# Antibody substitutions against a Bacillota UPF0102 protein

The surface this antibody Fv covers on UPF0102 protein EQM14_07320, from Bacillota, is made of two loops and the neighboring helix and strands. All structures and binding outcomes here are computed predictions, not measurements.

Target sequence: MNNGLGPLGETYAAEYLRKQGFQILERNYRSRFGEIDIIAENGQYIVFAEVKTRRASSLAEPEEAVTPGKQKKIAKTALLYLQKHPTRLQPRFDVIGIVAAGTGSAVQSLRHVKDAFSYPSYY

Starting heavy and light variable domains: VH: QVQLQESGPGLVKPSETLSLTCTVSGGSVHVHNWSWIRQPPGKGLEWIGYINKLRVTYYNPSLKSRVTISVDTAKNQFSLNLNSVTAADTAVYYCARERPMVNRRGQPSQVYDVWGQGTPVTVSS VL: DIVMTQSPLSLPVTPGEPASMSCRSSQSLLDSSGRQLLDWYLQKPGQSPQLLIYLASSLASGVSDRFSGSGSGTNFTLKISRVEAEDVGVYYCMQLRRLFDTFGPGTKVDIK

The two are predicted to dock like this:
């Protein structure tokens, strides 16, 4: 059985970001270091977003911190993206937590954590 | 209130490296994008390059091979190195903060809202 | 590359009277979201530049409403409704449409 929860959450998060005035630049951007779920920009920030999706029946908290190891992979991937796609926008790392209904494709809640982590040793 | 102050030697010999530092006070260097801009005597402003909070740099193509911009978070500073200088590099050098702004219509932009006072540099033998 | 031009390069003015200056770009500064990505800076004698206007027409904080900006695409205008002695200096436009930020050559405003 395919688990379609991740793609559902990413699609919902992308539409949410568009409604917030973002232009989606990339989805599932991969590098040798890792992957970024959504890259978007709004004229002030270029945002590298991690999307976390759960069913409402899950015991796990809907908003879990991105681990330091995952933060490093996201930051290294973002660095590669910025080297290939010059921009004057300020970089920002966001987390979008989505709780899907117990069944089907309905979304019960969304939480957008802006500037959720930083990576001060990025150079 | 954020303030920027350039420092460095005012005289540099041809073929040497020009090294300038911008000290940030009243704010943090790792929060915004930071630029170097210069003005040759009697001439207009020329953008040199900038560095973002991920330490990614973008440089004016005419200077790209000779320019390095870096950040020292411990000293709350960012710096410019310009290699192999000539008389054409004689200018006043400014550091500037670039930050996001939103106008009354909700339209976003990036602006140079804080500038250092500028430091004159002469390239002469 | 976007080439910026300004006219006039020298603008003698009389205190109390209006003044106007132009900025042109070799390519449109309009982006897909409808922004006009042009800023105006004033450099007073002996000082560093200061922001006057961003997004073609938005006044920066603390800037007198005697200043106004207008224009679209490739043609932009800065106006001073009543010139004051403190308005002397060089006015630069700057494009932000392309990453390689580009300043115009400046319009030098002097009292007659």

Numbering runs sequentially along each chain, without an antibody scheme. Binder residues are marked heavy or light; unmarked residues belong to the target. Each mutant is built on and compared with the reference, the best design so far.

## Heavy Lys53Ile

In CDR-H2, heavy Lys53 forms a salt bridge with Asp115, lies against Pro91 and hydrogen-bonds to its backbone. How would you describe the predicted impact of isoleucine here?

Negligible, most likely, so the reference stays. Isoleucine keeps only the packing on Pro91. New contacts elsewhere, including heavy Leu54 against Ala78, may offset the lost polar bonds.

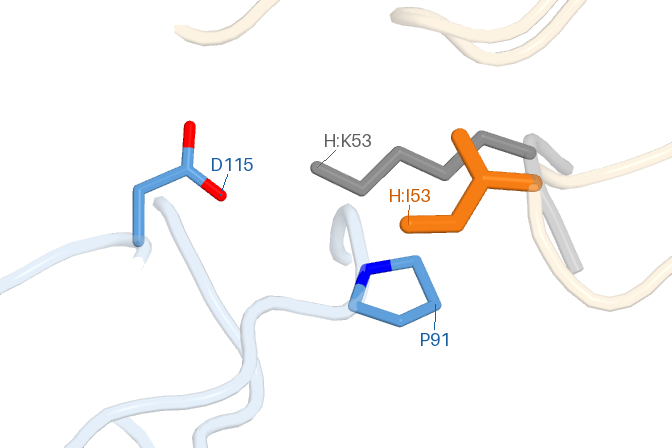
Heavy Lys53Ile beside Pro91 and Asp115, with the old side chain gray, the new one orange and target residues blue. Throughout, dashed lines are the polar contacts of just the one model drawn; the description keeps to bonds found in a majority of the models.

## Heavy Asn33Gly/Pro108Gln/Gln110Leu

Heavy Asn33 in CDR-H1 hydrogen-bonds to the Arg88 backbone. In CDR-H3, heavy Pro108 rests on Gly43 and Gln44, while heavy Gln110 bonds to the Gln44 backbone and leans on Arg88. Would this mutant outcompete the reference?

No, it is predicted to lose badly, and no reliable bound structure emerges. Removing two hydrogen-bonding amides and a rigid proline may loosen the hold on both target loops.

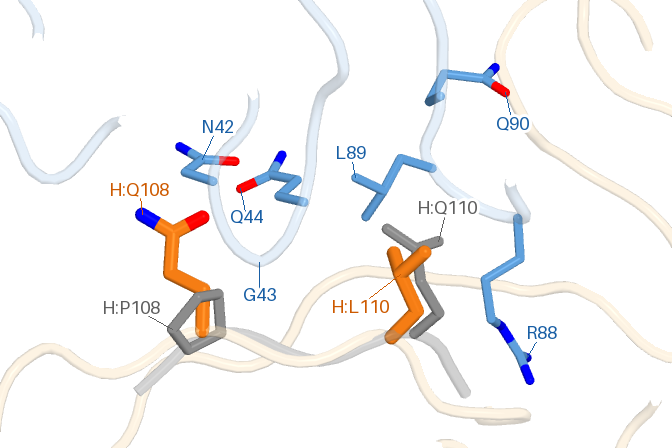
Heavy Gln110Leu and Pro108Gln near Gly43, Gln44 and Arg88.

## Heavy Asn33Arg/light Asp101Tyr

Heavy Asn33 bonds to the Arg88 backbone, and light Asp101 in CDR-L3 pairs with its charge. Do these substitutions improve binding?

No, predicted binding is far worse, with no dependable placement on the target. Two bulky side chains may crowd Arg88, and the new arginine may repel it.

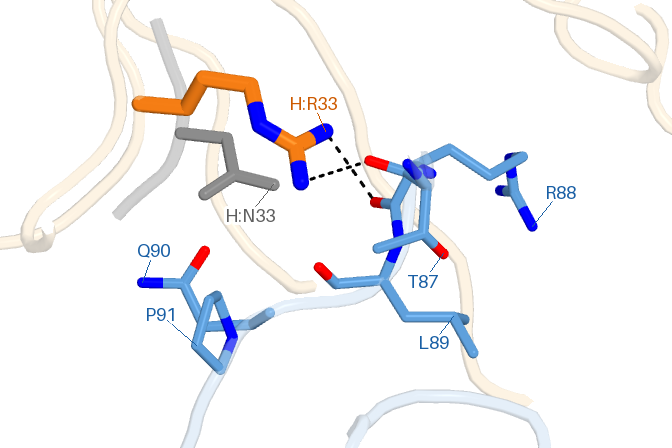
Heavy Asn33Arg beside the target stretch from Thr87 to Pro91.

## Heavy Tyr58Phe

Heavy Tyr58 in CDR-H2 lies against Pro86 and hydrogen-bonds to the Leu82 backbone. Does phenylalanine help or harm?

It harms predicted binding, leaving the complex uncertain. Only a hydroxyl is removed, which suggests that its bond to Leu82 matters.

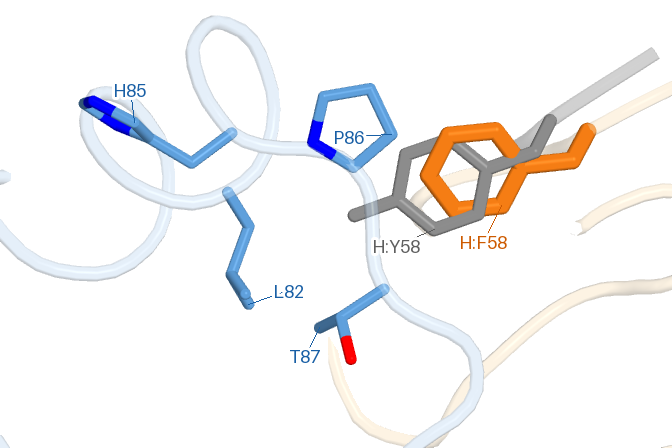
Heavy Tyr58Phe near Leu82, His85, Pro86 and Thr87.

## Heavy Tyr112Val

Heavy Tyr112 in CDR-H3 only grazes Arg88. Is the binder improved by valine?

It appears so: predicted binding improves, and this mutant becomes the reference. Valine also just grazes Arg88, but heavy Pro100 gains Tyr45, heavy Pro108 gains Asn42, and heavy Gln110 moves its hydrogen bond from the backbone of Gln44 to that of Arg88. The smaller side chain may let CDR-H3 settle differently.

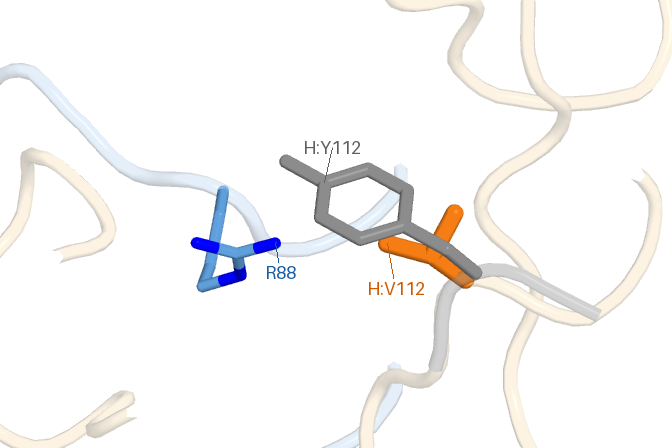
Heavy Tyr112Val beside Arg88.

## Heavy Met101Leu

Heavy Met101 in CDR-H3 brushes Gln44. What impact would you expect from leucine?

Next to none is predicted, and the reference is kept. Leucine brushes Gln44 too, and despite some contact changes elsewhere, these similarly sized hydrophobic residues seem interchangeable here.

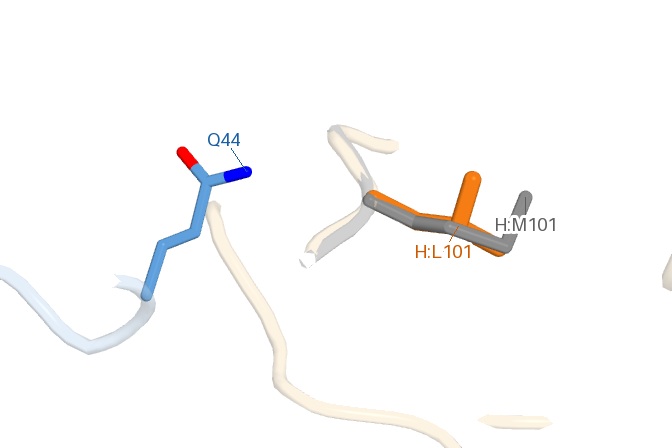
Heavy Met101Leu beside Gln44.

## Heavy Asn33Ser/Tyr58Asn/light Asp101Leu

Heavy Asn33 bonds to the Arg88 backbone, heavy Tyr58 engages Leu82 and Pro86, and light Asp101 forms a salt bridge with Arg88. Would this mutant beat the reference?

No, it is predicted to lose. Light Leu101 packs against Arg88, but heavy Ser33 and heavy Asn58 scarcely reach the target. Their lost backbone hydrogen bonds are a plausible cause, though the three effects cannot be separated.

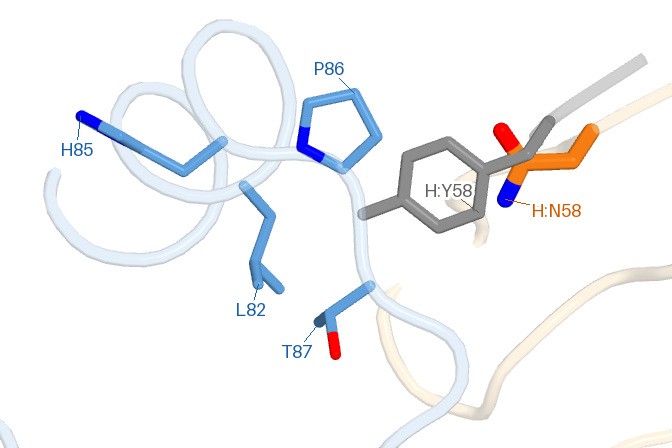
Heavy Tyr58Asn near Leu82, His85, Pro86 and Thr87.

## Heavy Tyr58Phe/Pro100Leu

Heavy Tyr58 contacts Leu82 and Pro86, while heavy Pro100 in CDR-H3 sits against Gln44 and Tyr45. Does this pair improve binding?

No, predicted binding is much worse, and no trustworthy complex forms. Losing the hydroxyl was already unfavorable alone, and replacing proline may also disturb the shape of CDR-H3.

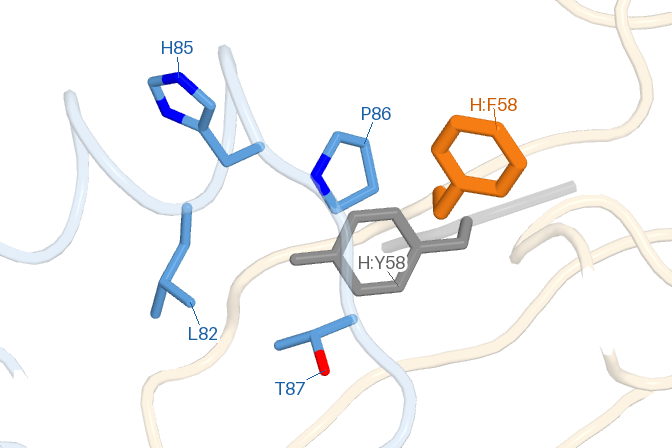
Heavy Tyr58Phe with Leu82, His85, Pro86 and Thr87.

## Heavy Val31Ser/light Ser33Arg/Asp101Leu

Heavy Val31 in CDR-H1 grazes Gln90, light Ser33 in CDR-L1 has no lasting target contact, and light Asp101 pairs with Arg88. Do these substitutions help or harm?

They help predicted binding, and all three enter the reference. Light Arg33 forms a salt bridge with Glu41, hydrogen-bonds to the Gly21 and Glu41 backbones, and lies along Asn42 and Gly43. Light Leu101 trades a salt bridge for packing on Arg88, while heavy Ser31 still grazes Gln90. The long, positive arginine reaching an acidic patch is the likeliest explanation, though it is not tested alone.

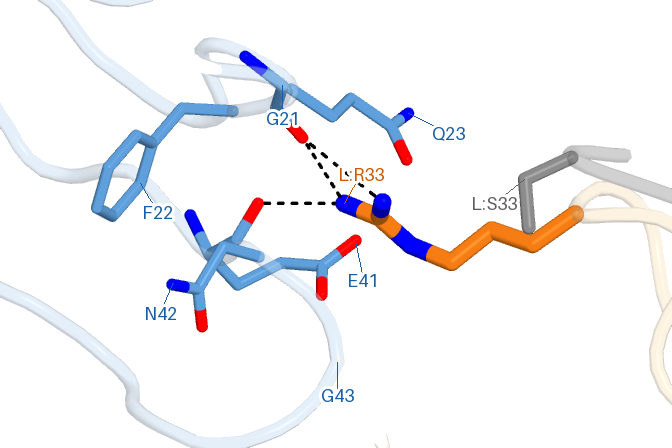
Light Ser33Arg near Gly21, Glu41, Asn42 and Gly43.

## Light Arg33Gln/Arg98Trp

Light Arg33 holds the patch around Glu41, and light Arg98 in CDR-L3 just brushes Arg88. Is the binder improved by this pair?

It appears not; predicted binding worsens sharply. Light Gln33 only skims Gln23 and Glu41, light Trp98 adds no firm contact, and light Arg35 loses its bond to the Gly43 backbone. The missing salt bridge and hydrogen bonds probably contribute, as may tryptophan's bulk.

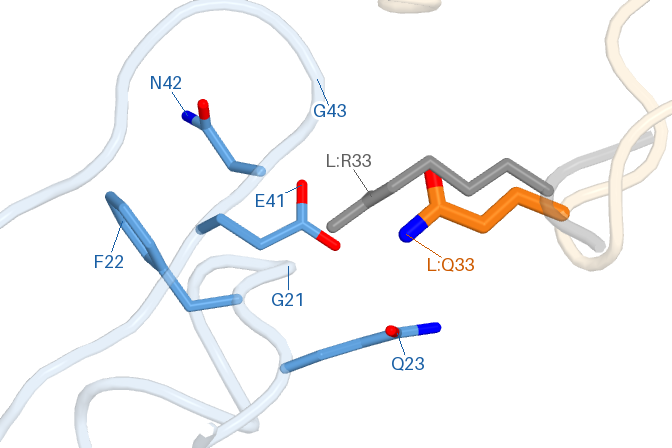
Light Arg33Gln near Gly21, Gln23 and Glu41.

## Heavy Pro108Leu

Heavy Pro108 rests on Gly43 and Gln44. How would you describe the impact of leucine on binding?

Strongly negative, by prediction. Leucine packs on Asn42 and Gln44 instead, and other heavy-chain contacts with Ala78, Gln90 and Tyr123 disappear. Proline's compact, rigid ring may seat CDR-H3 in a way that supports the wider interface.

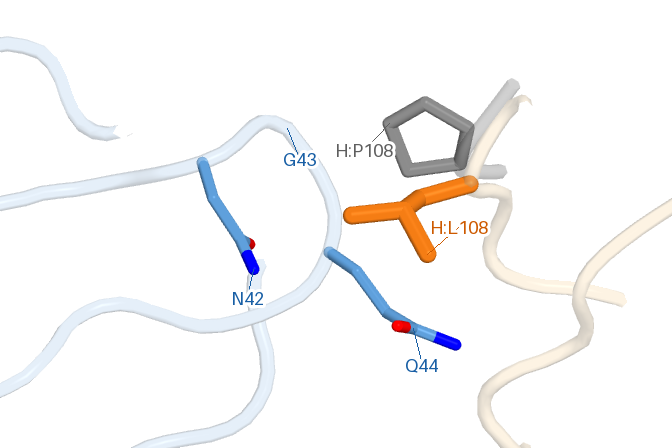
Heavy Pro108Leu beside Asn42, Gly43 and Gln44.

## Light Arg33Tyr/Arg35Pro

In CDR-L1, light Arg33 engages Gly21 and Glu41 through Gly43, and light Arg35 hydrogen-bonds to the Gly43 backbone. Would this mutant outcompete the reference?

No, it is expected to bind less well. Light Tyr33 makes a hydrogen bond to Gln23, and light Pro35 has no stable contact. Neither is charged, and proline cannot donate a hydrogen bond, which probably weakens this edge of the interface.

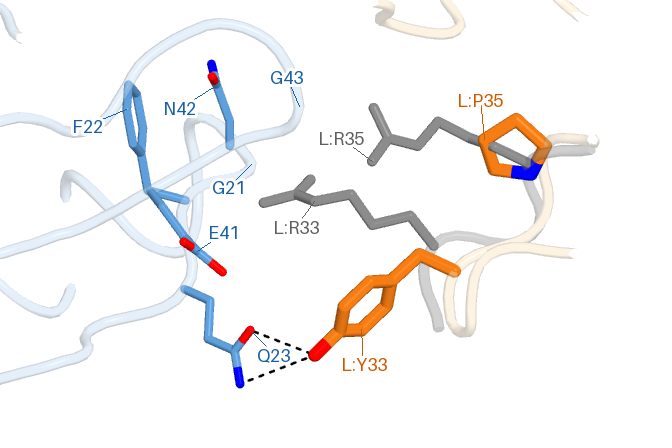
Light Arg33Tyr and Arg35Pro near Gln23, Glu41 and Gly43.

## Light Arg98Leu/Leu99Gly

Light Arg98 grazes Arg88, while light Leu99 covers Pro86, Thr87 and Arg88 and bonds to Arg88 through its own backbone. Do these CDR-L3 substitutions improve binding?

No, predicted binding falls steeply. Light Gly99 keeps the backbone bond but none of the packing, and light Leu98 makes no lasting contact. Lost hydrophobic cover is a plausible cause, although both mutants replacing light Arg98 fare badly, so it may matter too.

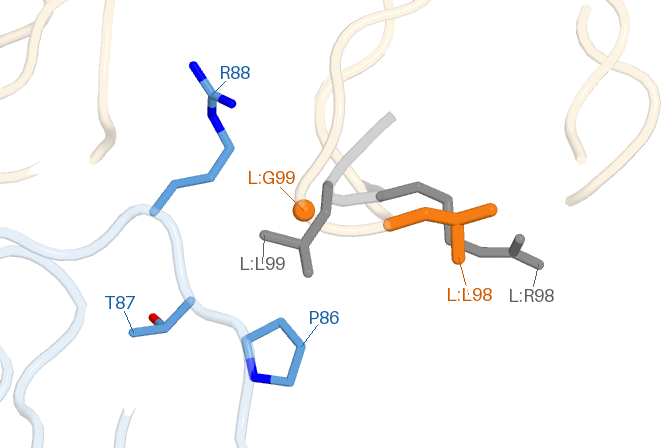
Light Leu99Gly and Arg98Leu beside Pro86, Thr87 and Arg88.

## Heavy Tyr50Glu/Pro108Asp

Heavy Tyr50 in CDR-H2 bonds to the Thr87 backbone and lies against Arg88; heavy Pro108 rests on Gly43 and Gln44. Do two acidic residues help or harm?

They harm predicted binding. Heavy Glu50 does form a salt bridge with Arg88, and heavy Asp108 hydrogen-bonds to Gly43 and Gln44. These gains may not repay the cost of burying charges and giving up aromatic packing and proline's rigidity.

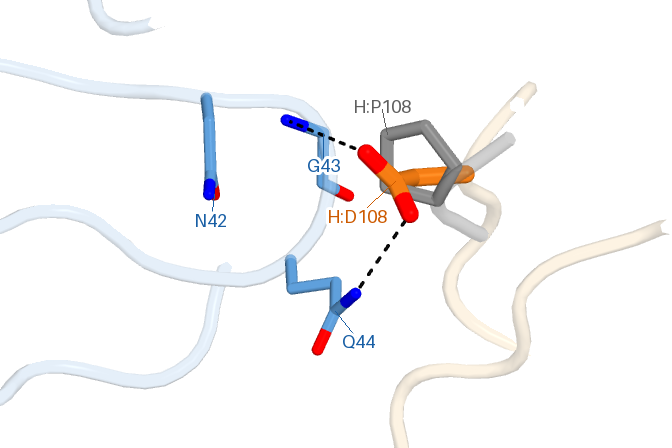
Heavy Pro108Asp beside Asn42, Gly43 and Gln44.

## Heavy His30Asn/Glu98Asp

Heavy His30 in CDR-H1 has no consistent target contact. Heavy Glu98 in CDR-H3 forms a salt bridge with Arg88 and bonds through its backbone to Gln90. Is the binder improved by this pair?

It appears so: predicted binding is better, and both substitutions are kept. Heavy Asp98 retains the salt bridge but not the Gln90 bond, heavy Gln110 regains a bond to the Arg88 backbone, and heavy Asn30 stays clear of the target. The shorter acid may fit Arg88 better, but the contacts do not settle which substitution helps.

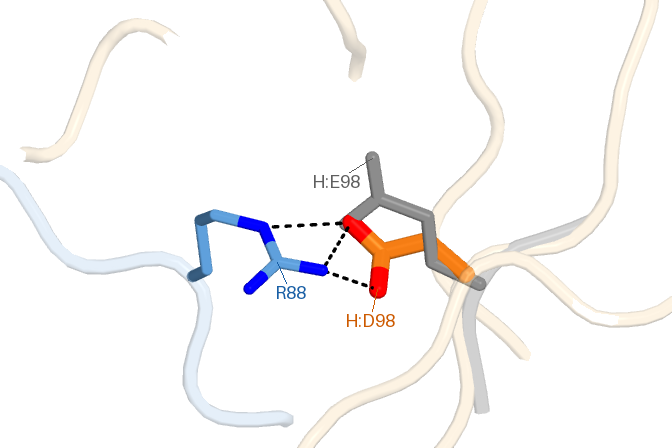
Heavy Glu98Asp beside Arg88.

## What this target wants from a binder

The best design carries heavy His30Asn/Val31Ser/Glu98Asp/Tyr112Val and light Ser33Arg/Asp101Leu. It has a confidently modelled interface and is predicted to bind far better than the start.

Final sequences: VH: QVQLQESGPGLVKPSETLSLTCTVSGGSVNSHNWSWIRQPPGKGLEWIGYINKLRVTYYNPSLKSRVTISVDTAKNQFSLNLNSVTAADTAVYYCARDRPMVNRRGQPSQVVDVWGQGTPVTVSS VL: DIVMTQSPLSLPVTPGEPASMSCRSSQSLLDSRGRQLLDWYLQKPGQSPQLLIYLASSLASGVSDRFSGSGSGTNFTLKISRVEAEDVGVYYCMQLRRLFLTFGPGTKVDIK

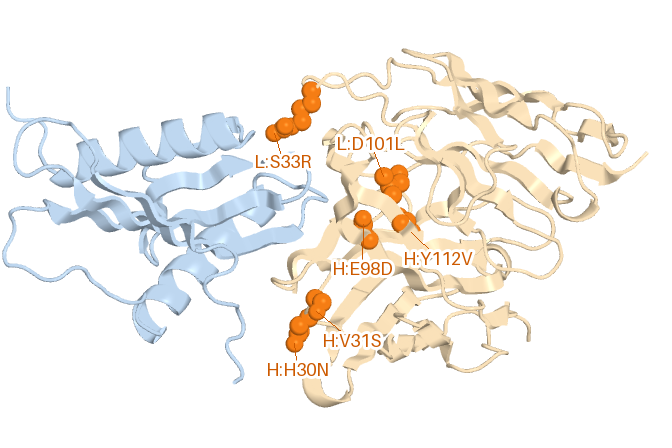
The final complex, with the target pale blue, the binder pale orange and side chains that differ from the start as orange spheres.

The predictions favor surrounding Arg88 with varied chemistry: a short acid at heavy 98 for its charge, amides at heavy 33 and 110 for its backbone, and heavy Tyr50 and light Leu101 for packing. Light Leu99 covers neighboring Pro86 and Thr87, while heavy Leu54 and Val56 lie on the largely hydrophobic surface around Leu82.

At the other target loop, they favor arginines at light 33 and 35, facing Glu41 and nearby backbone, and prolines at heavy 100 and 108 against Gln44. Valine is preferred to tyrosine at heavy 112, while heavy 53 and 101 tolerate the substitutions tried.

The predictions argue against replacing heavy Pro108 or heavy Tyr58, even though the tyrosine is not among the final design's main contacts. With less certainty, since these changes come in combinations, they also discourage replacing heavy Asn33, stripping the CDR-L1 arginines, altering light Arg98 and Leu99, or trading close packing for extra charges.